# Side-chain replacements in a minibinder against Deima_1782

The target is the bacterial UPF0225 protein Deima_1782.

Target sequence: MSTFSASTYPPFKPCPCGSGRSYSACCAPRHDGSRPAETAEALMRSRYSAYVLNIEPYIRASWHPDTCPEDLLLNDGTKWLSLKITGTEAGGPDDERGTVSFDAMYHLHGRKRRLRERSEFTRLNGAWVYVDGVIS

Starting binder: QEDFTPAFNPGSERQRREVLESDVAQLAEELKREGRPERFAEEVRRDFPRLSEENLERVRRVYRRVMRR

In silico complex, binder last:
């Protein structure tokens, strides 16, 4: 079980995932391990926030070990701008699998870019993890 | 090191190619709208300086597809 340091991100600031809740009320408990994500969507939001906040141990721990890259490069100049969840299929509290579709905007190389992905999630030892996704 | 670094560190070679193609399509569309399609090769070399021959051909195919419209 990986342990994570809490981010220094202010706890009352809006969560980077764009849920409209404070960080402390949204993704922080996923990051510090006190309240793991209950749904695939919650996991997706927590992973996005971890990319924004450079919390590499959480990104690795929430990635299925069969698909997790050996090299994870987070300081590549990407500035994440926003996340929008566009759909889900299954992935509820009682499900074993689920998908989450999203649009994420980012800035890189002086230009605004869009990442669209349909992400697959599954439970591994009871916890939601990211498996793979199709990018369009 | 890999021949390019995708913005979202994809977990598979397929995902890396998908991110590359998406990024360069967006670049090509932007340059087309700006009336400067000739700058594509320079910006690709700047942003993706270590692309393999195979990935360079993918990028060229994306460019041709975008410009055909």

All structures and binding effects described here are predicted by computation, and none is measured in the laboratory.

## The N-terminal loop and the helical contacts

Round 1 makes Asn9→Gly + Asp23→Tyr in the binder. Asn9, in the N-terminal loop, rests on target Leu72, and Asp23, in helix 1, hydrogen-bonds to target Tyr106. The pair is expected to improve binding and becomes the incumbent, the best design so far. The Gly9 backbone hydrogen-bonds to target Tyr51, while Tyr23 hydrogen-bonds to target His109 and lies against Arg113. Binder Ser22 also gains a hydrogen bond to the target's Ser136 backbone. A more pliable loop and a broad aromatic surface could each contribute.

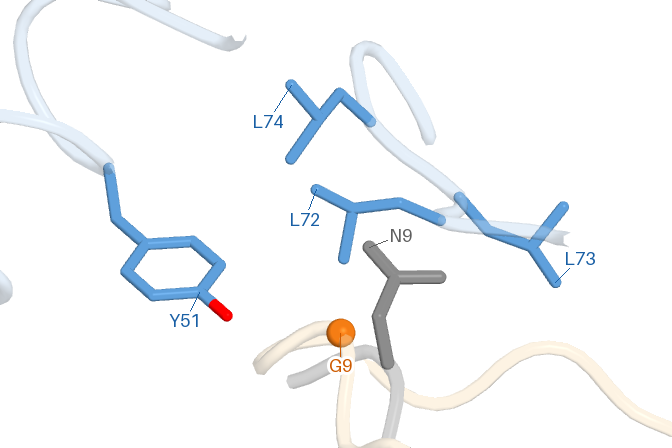
Asn9→Gly near target Tyr51, Leu72, Leu73 and Leu74, with the old side chain gray, the new one orange and target residues blue. Dashes in these pictures mark polar contacts in a single prediction; a bond that most other predictions lack is treated as absent in the text.

Round 2 tests Phe8→Tyr + Tyr23→Leu + Glu43→Asn. Phe8 nestles against target Tyr51, Trp80, Phe102 and Leu115, Tyr23 holds its new contacts, and Glu43, in helix 2, forms a salt bridge with target Arg111. The predicted effect on affinity is severely detrimental. No reliable binding pose emerges. A hydroxyl may be unwelcome among Phe8's hydrophobic neighbors, although the lost ring at 23 or charge at 43 could also matter.

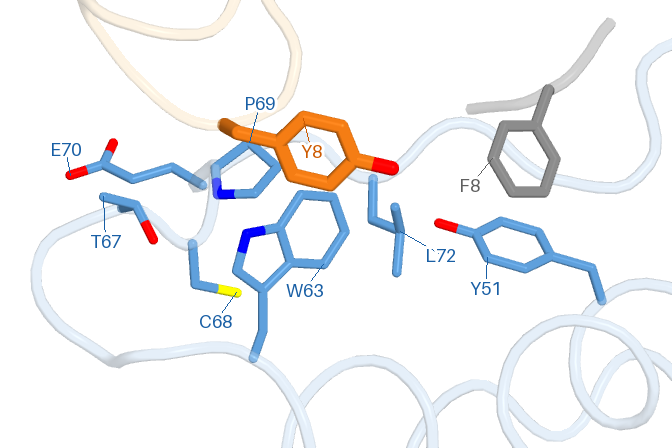
Phe8→Tyr, overlaid on the earlier pose, near target Tyr51, Trp63, Pro69 and Leu72.

Round 3 introduces Glu30→Gln + Asp47→Glu. Glu30, in helix 1, pairs with target Arg111 and Arg113, and Asp47, in helix 2, rests on target His109. The variant's modelled grip is far looser, with its placement uncertain. Glutamine keeps glutamate's shape but cannot form salt bridges, a plausible cost alongside the longer side chain at 47.

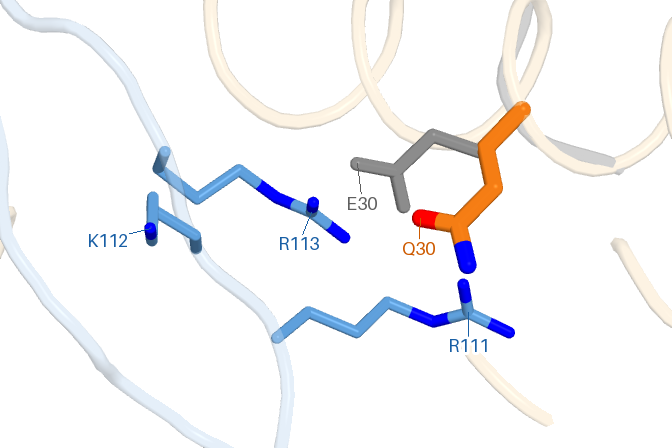
Glu30→Gln, overlaid on the earlier pose, beside target Arg111, Lys112 and Arg113.

Round 4 combines Asp3→Glu + Pro10→Gly + Glu43→Gln. Asp3 has no lasting target contact, Pro10 grazes target Trp63 and Ile135, and Glu43 pairs with target Arg111. Relative to the incumbent, the set raises predicted affinity and is carried forward. Neither Glu3 nor Gly10 holds a steady contact, and Gln43 only brushes Arg111. Binder Glu34 also loses its salt bridge to that arginine, while the binder's Asp47 backbone gains a hydrogen bond to target His109. These contacts do not readily explain the gain; removing proline may let the loop settle more comfortably.

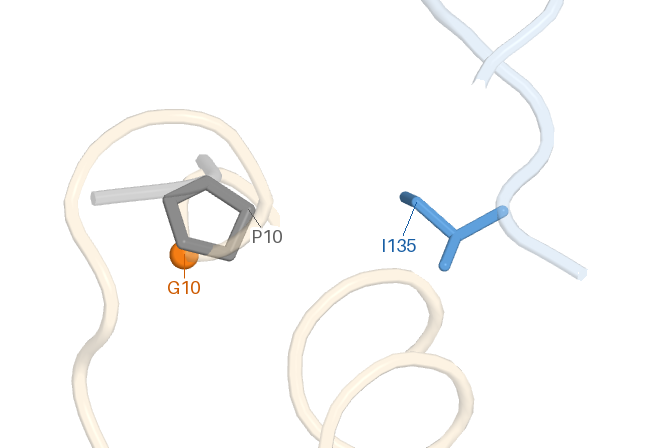
Pro10→Gly near target Ile135.

Round 5 makes Ala7→Leu + Arg16→Tyr. Ala7 lightly touches target Asp76 and Trp80, and Arg16, in helix 1, forms a salt bridge with target Asp71. The predicted effect on binding is unfavorable, so the incumbent stays. Leu7 packs against Trp80, but Tyr16 finds no steady partner. Binder Thr5 loses its packing on target Asp76, and binder Gln26 its packing on target Arg114. The added hydrophobic contact apparently does not offset these losses.

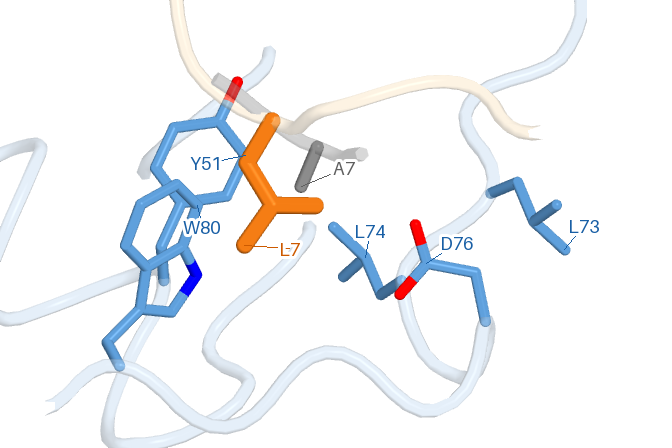
Ala7→Leu near target Tyr51, Leu74, Asp76 and Trp80.

## Helix 1 along the target's strands, and the adjoining loop

Round 6 tests Phe8→His + Glu18→Gln + Leu27→Lys. Phe8 lies among target Tyr48, Tyr51, Trp80, Phe102 and Leu115. Glu18 packs against target Ile135 and hydrogen-bonds to its backbone, and Leu27 leans on target Arg111. The set is expected to weaken binding greatly and is discarded. No dependable pose is found. Histidine is probably too polar for the hydrophobic cluster, and lysine would put a positive charge beside an arginine.

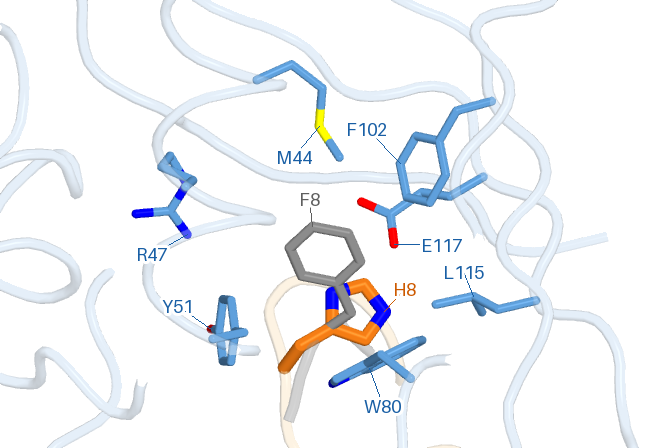
Phe8→His among target Tyr51, Trp80, Phe102 and Leu115.

Round 7 introduces Glu18→Val + Gln26→Ile + Leu31→Thr, all in helix 1. Glu18 engages target Ile135, Gln26 lies on target Arg113 and Arg114 and hydrogen-bonds to the latter's backbone, and Leu31 skims target Arg111. The computed effect on affinity is strongly detrimental. The binder has no well-defined position. Valine and isoleucine cannot make side-chain hydrogen bonds, and all three new residues are β-branched, which may destabilize the helix.

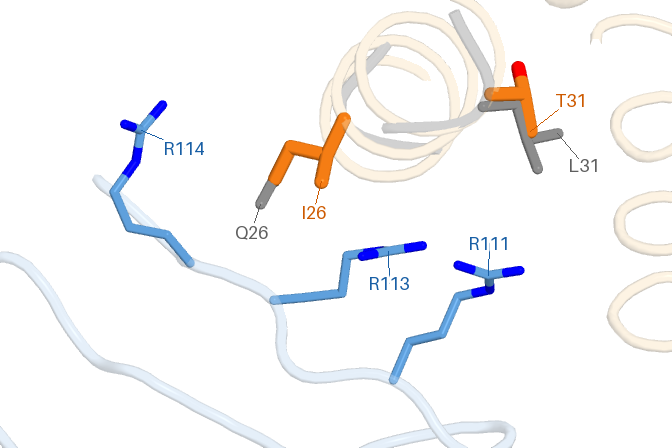
Gln26→Ile + Leu31→Thr, overlaid on the earlier pose, beside target Arg111, Arg113 and Arg114.

Round 8 pairs Ala7→Pro + Gln26→Arg. Ala7 just reaches target Asp76 and Trp80, while Gln26 sits against target Arg113 and Arg114. The predicted grip is much looser than the incumbent's, and no trustworthy pose results. Proline could restrict the loop, and a new arginine could be repelled by the target's own.

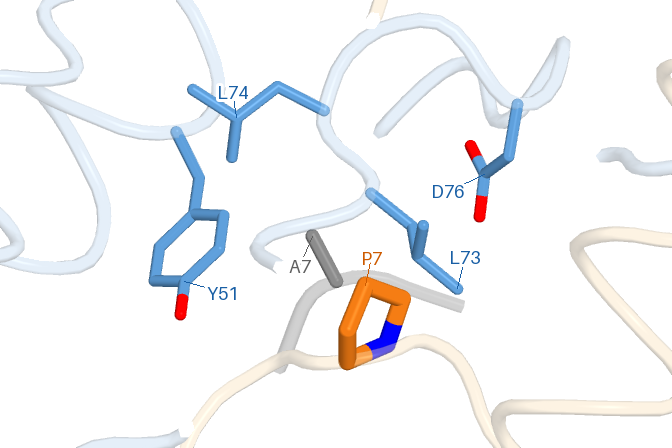
Ala7→Pro near target Tyr51, Leu73, Leu74 and Asp76.

Round 9 makes Ala7→Ile + Gly11→Thr + Gln26→Asp. Ala7 and Gln26 start from the same contacts, and Gly11 grazes target Trp63 and Pro69. Against the incumbent, the set sharply lowers predicted affinity and is dropped. Ile7 packs on target Leu108, and Thr11 adds a faint touch on target Leu72. Asp26 still meets Arg113 but loses Arg114, including the backbone hydrogen bond.

The binder's loop also rearranges. Phe8 trades target Tyr51 and Phe102 for Tyr106, the backbones of Phe8 and Gly9 bond to target Asp76, and Thr5 loses its packing there. Aspartate's charge should suit the arginines, so its shorter reach or the added bulk in the loop is a likelier cost.

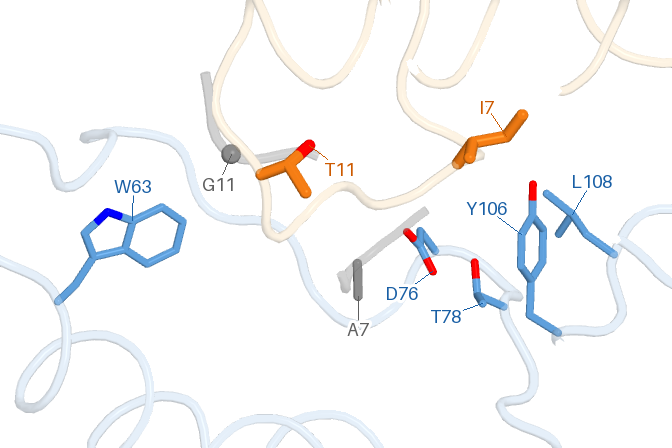
Ala7→Ile + Gly11→Thr, with the old binder overlaid on the new pose, near target Trp63, Asp76, Tyr106 and Leu108.

## Helix 2 and its neighboring loop

Round 10 tests Gln43→Glu + Ser52→Asp. Gln43 brushes target Arg111, and Ser52, in a loop, has no steady target contact. The predicted effect on binding is essentially null, and the incumbent is retained. Glu43 restores the salt bridge, while Asp52 remains unengaged. However, binder Arg46 now sits close to the like-charged Arg111, binder Arg16 loses its salt bridge to target Asp71, and binder Thr5 leaves target Asp76. The gains and losses may cancel.

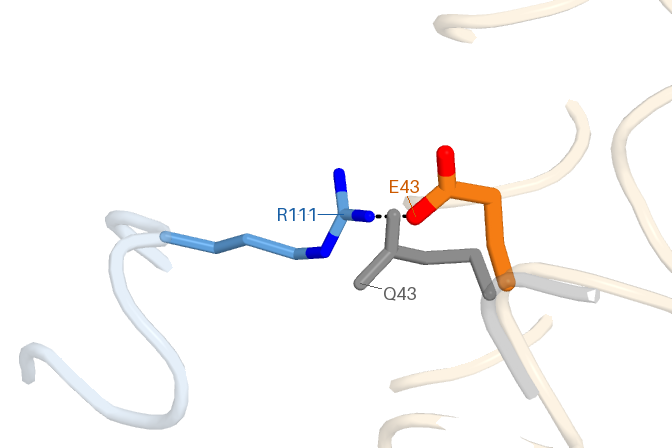
Gln43→Glu beside target Arg111.

## The aromatic cluster and the target's C-terminal strand

Round 11 combines Phe8→Pro + Arg14→Ala + Phe48→His. Phe8 occupies the target's aromatic cluster, and binder Phe48 rests on target His109. Arg14, in helix 1, forms a salt bridge with target Asp132 and a hydrogen bond to the Gly133 backbone. The set is expected to weaken binding drastically and is rejected. The model cannot place it with confidence. Proline offers little of phenylalanine's surface, and alanine can make neither of arginine's polar contacts.

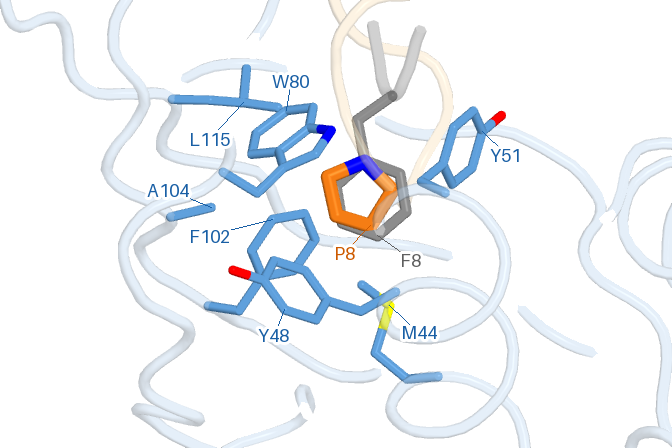
Phe8→Pro among target Tyr48, Tyr51, Trp80, Phe102 and Leu115.

Round 12 introduces Phe8→Met + Gln15→Gly + Asp47→Asn. Phe8 sits in the same cluster, and Asp47 contacts target His109. Gln15 hydrogen-bonds to target Tyr130, Asp132 and the Gly133 backbone, and packs against Ile135. The modelled effect on affinity is highly detrimental, with no reliable pose. Methionine stays hydrophobic but lacks a flat ring. Glycine removes Gln15's whole side-chain network and tends to loosen helices, so Phe8 need not be the cause.

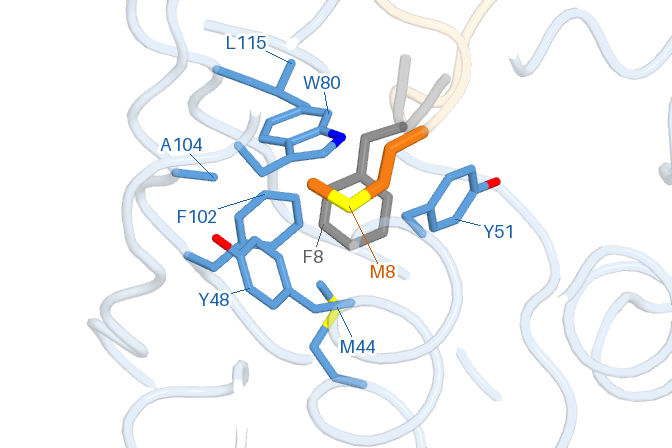
Phe8→Met among target Tyr48, Tyr51, Trp80, Phe102 and Leu115.

Round 13 makes Glu18→Asp + Leu27→Ala + Leu31→Arg. Glu18 bonds to the target's Ile135 backbone, Leu27 packs on target Arg111, and Leu31 just touches it. The variant's predicted grip is far looser, and its position is unresolved. Aspartate may fall short of the strand, while the other replacements remove hydrophobic surface and add positive charge near Arg111.

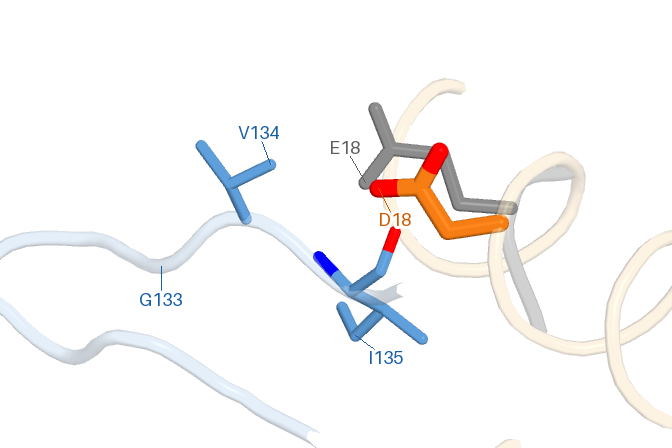
Glu18→Asp, overlaid on the earlier pose, beside target Gly133, Val134 and Ile135.

Round 14 pairs Arg14→Trp + Glu30→Gln. Arg14 engages target Asp132 and Gly133, and Glu30 bridges target Arg111 and Arg113. With the incumbent as baseline, the pair greatly lowers computed affinity and is set aside. No convincing pose appears. Both replacements remove a charge complementary to the target, which suggests that at least one of these sites needs its charge.

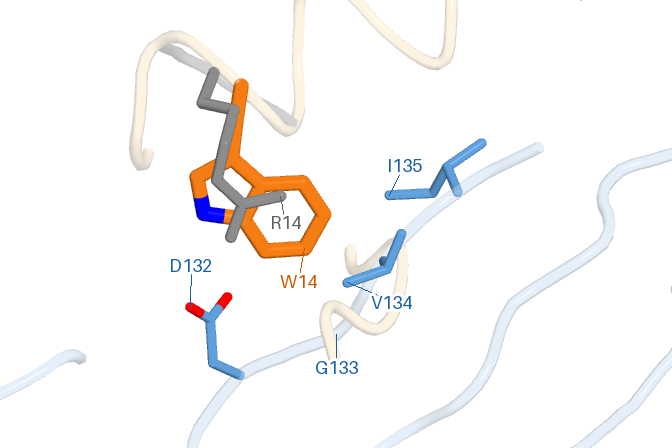
Arg14→Trp, overlaid on the earlier pose, beside target Asp132, Gly133, Val134 and Ile135.

Round 15 tests Thr5→Tyr + Gln15→Ser + Gln26→Arg. Thr5 rests on target Asp76, Gln15 bonds to target Tyr130, Asp132 and Gly133, and Gln26 to the target's Arg114 backbone. The predicted effect on binding is very unfavorable, and the docking is uncertain. Serine is probably too short to span Gln15's partners, and Arg26 again faces like charges.

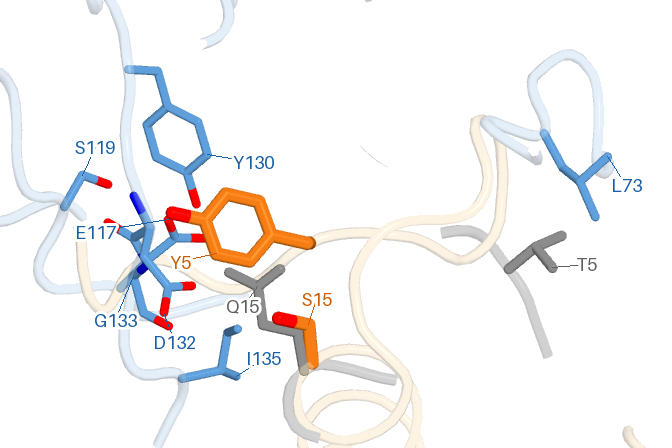
Thr5→Tyr + Gln15→Ser, overlaid on the earlier pose, near target Leu73, Tyr130, Asp132 and Gly133.

Round 16 combines Ala7→Asn + Val19→Ala + Glu34→Gly. Ala7 grazes target Asp76 and Trp80, Val19 packs against target Ile135, and Glu34 skims target Arg111. The set is expected to weaken binding markedly and is not kept. No dependable pose is obtained. The modest original contacts do not explain so large a loss; asparagine may disturb the loop, or glycine the helix.

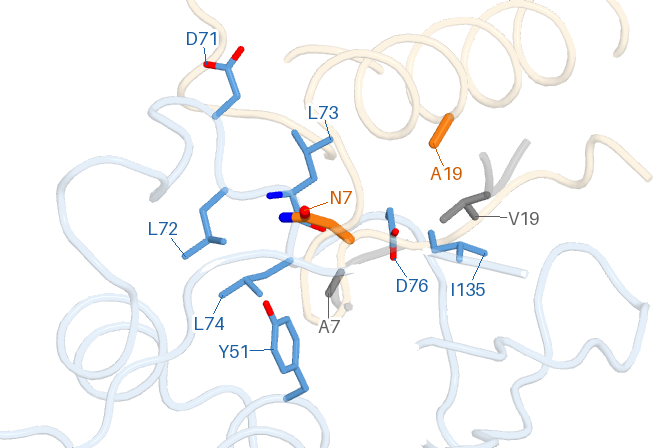
Ala7→Asn + Val19→Ala near target Tyr51, Leu73, Asp76 and Ile135.

Round 17 makes Glu18→Gln + Val19→Ala + Ser52→Asp. Glu18 and Val19 both contact target Ile135, while Ser52 has no steady partner. The predicted effect on affinity is beneficial, and the variant becomes the incumbent. Gln18 keeps its packing and its hydrogen bond to the Ile135 backbone, Ala19 lightly touches target Leu115 and Ile135, and Asp52 stays unengaged. The backbones of binder Gly9 and Gly10 gain hydrogen bonds to target Asp76 and Tyr51, respectively, although Phe8 no longer packs on Tyr51. Binder Gln43 now hydrogen-bonds to target Arg111.

An amide may suit a backbone partner better than a carboxylate, and alanine favors helices, but no single replacement can take the credit. The result suggests that the losses in rounds 6 and 16 depend on the replacements accompanying Gln18 and Ala19.

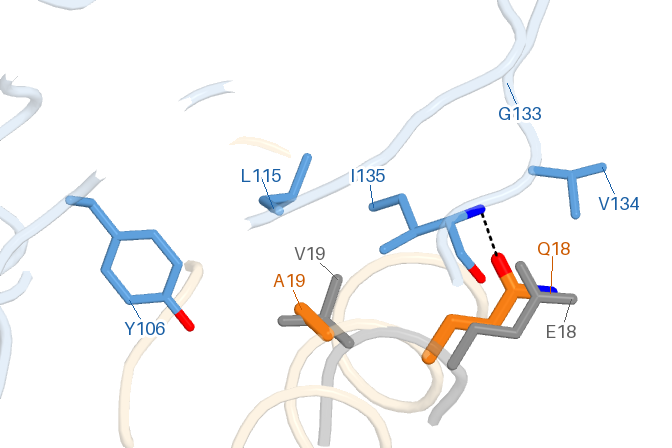
Glu18→Gln + Val19→Ala near target Tyr106, Leu115, Gly133, Val134 and Ile135.

## The resulting interface

The best design is that of round 17, which also carries the replacements from rounds 1 and 4. It is predicted to bind far better than the starting design, with a confidently modelled interface.

Final binder: QEEFTPAFGGGSERQRRQALESYVAQLAEELKREGRPERFAEQVRRDFPRLDEENLERVRRVYRRVMRR

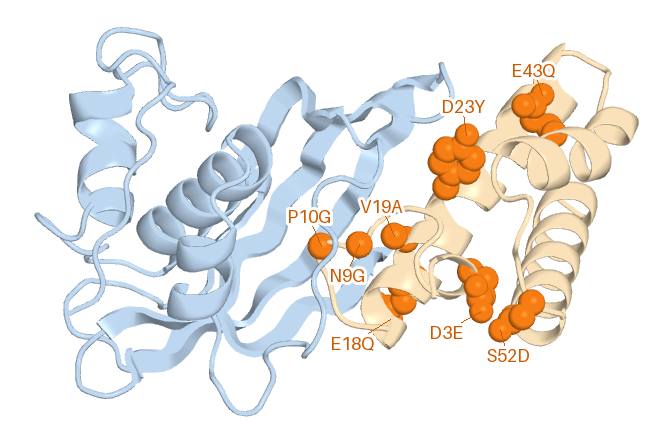
The whole final complex, with the target pale blue, the binder pale orange and side chains that differ from the start as orange spheres.

Because replacements always come in groups, each positional preference is an inference. Along the target's C-terminal strand, the predictions favor long polar side chains on helix 1. Binder Arg14 pairs with target Asp132, and Gln15 reaches target Tyr130, Asp132 and Gly133. Binder Gln18 and Ser22 bond to the target backbone at Ile135 and Ser136, and alanine suffices at 19.

At the target's Arg111, Arg113 and Arg114, the predictions favor binder Glu30 for charge, Gln26 for a backbone hydrogen bond and Leu27 for packing. Binder position 43 accepts glutamine or glutamate. Binder Tyr23 spreads over target Tyr106, Leu108, His109 and Arg113, with binder Asp47 and Phe48 also against His109.

In the N-terminal loop, the predictions favor a small residue at 7 and glycines at 9 and 10, whose backbones bond to target Tyr51, Leu73 and Asp76. Binder Arg16 adds a salt bridge to target Asp71. Phe8 is worth keeping, since every variant that replaces it is predicted to bind far worse, although its main contact in the final model is a backbone hydrogen bond to Asp76.

The predictions disfavor sets that enlarge Ala7, shorten the polar side chains at 15, 18 or 26, neutralize Arg14 or Glu30, or place positive charge opposite the target's arginines.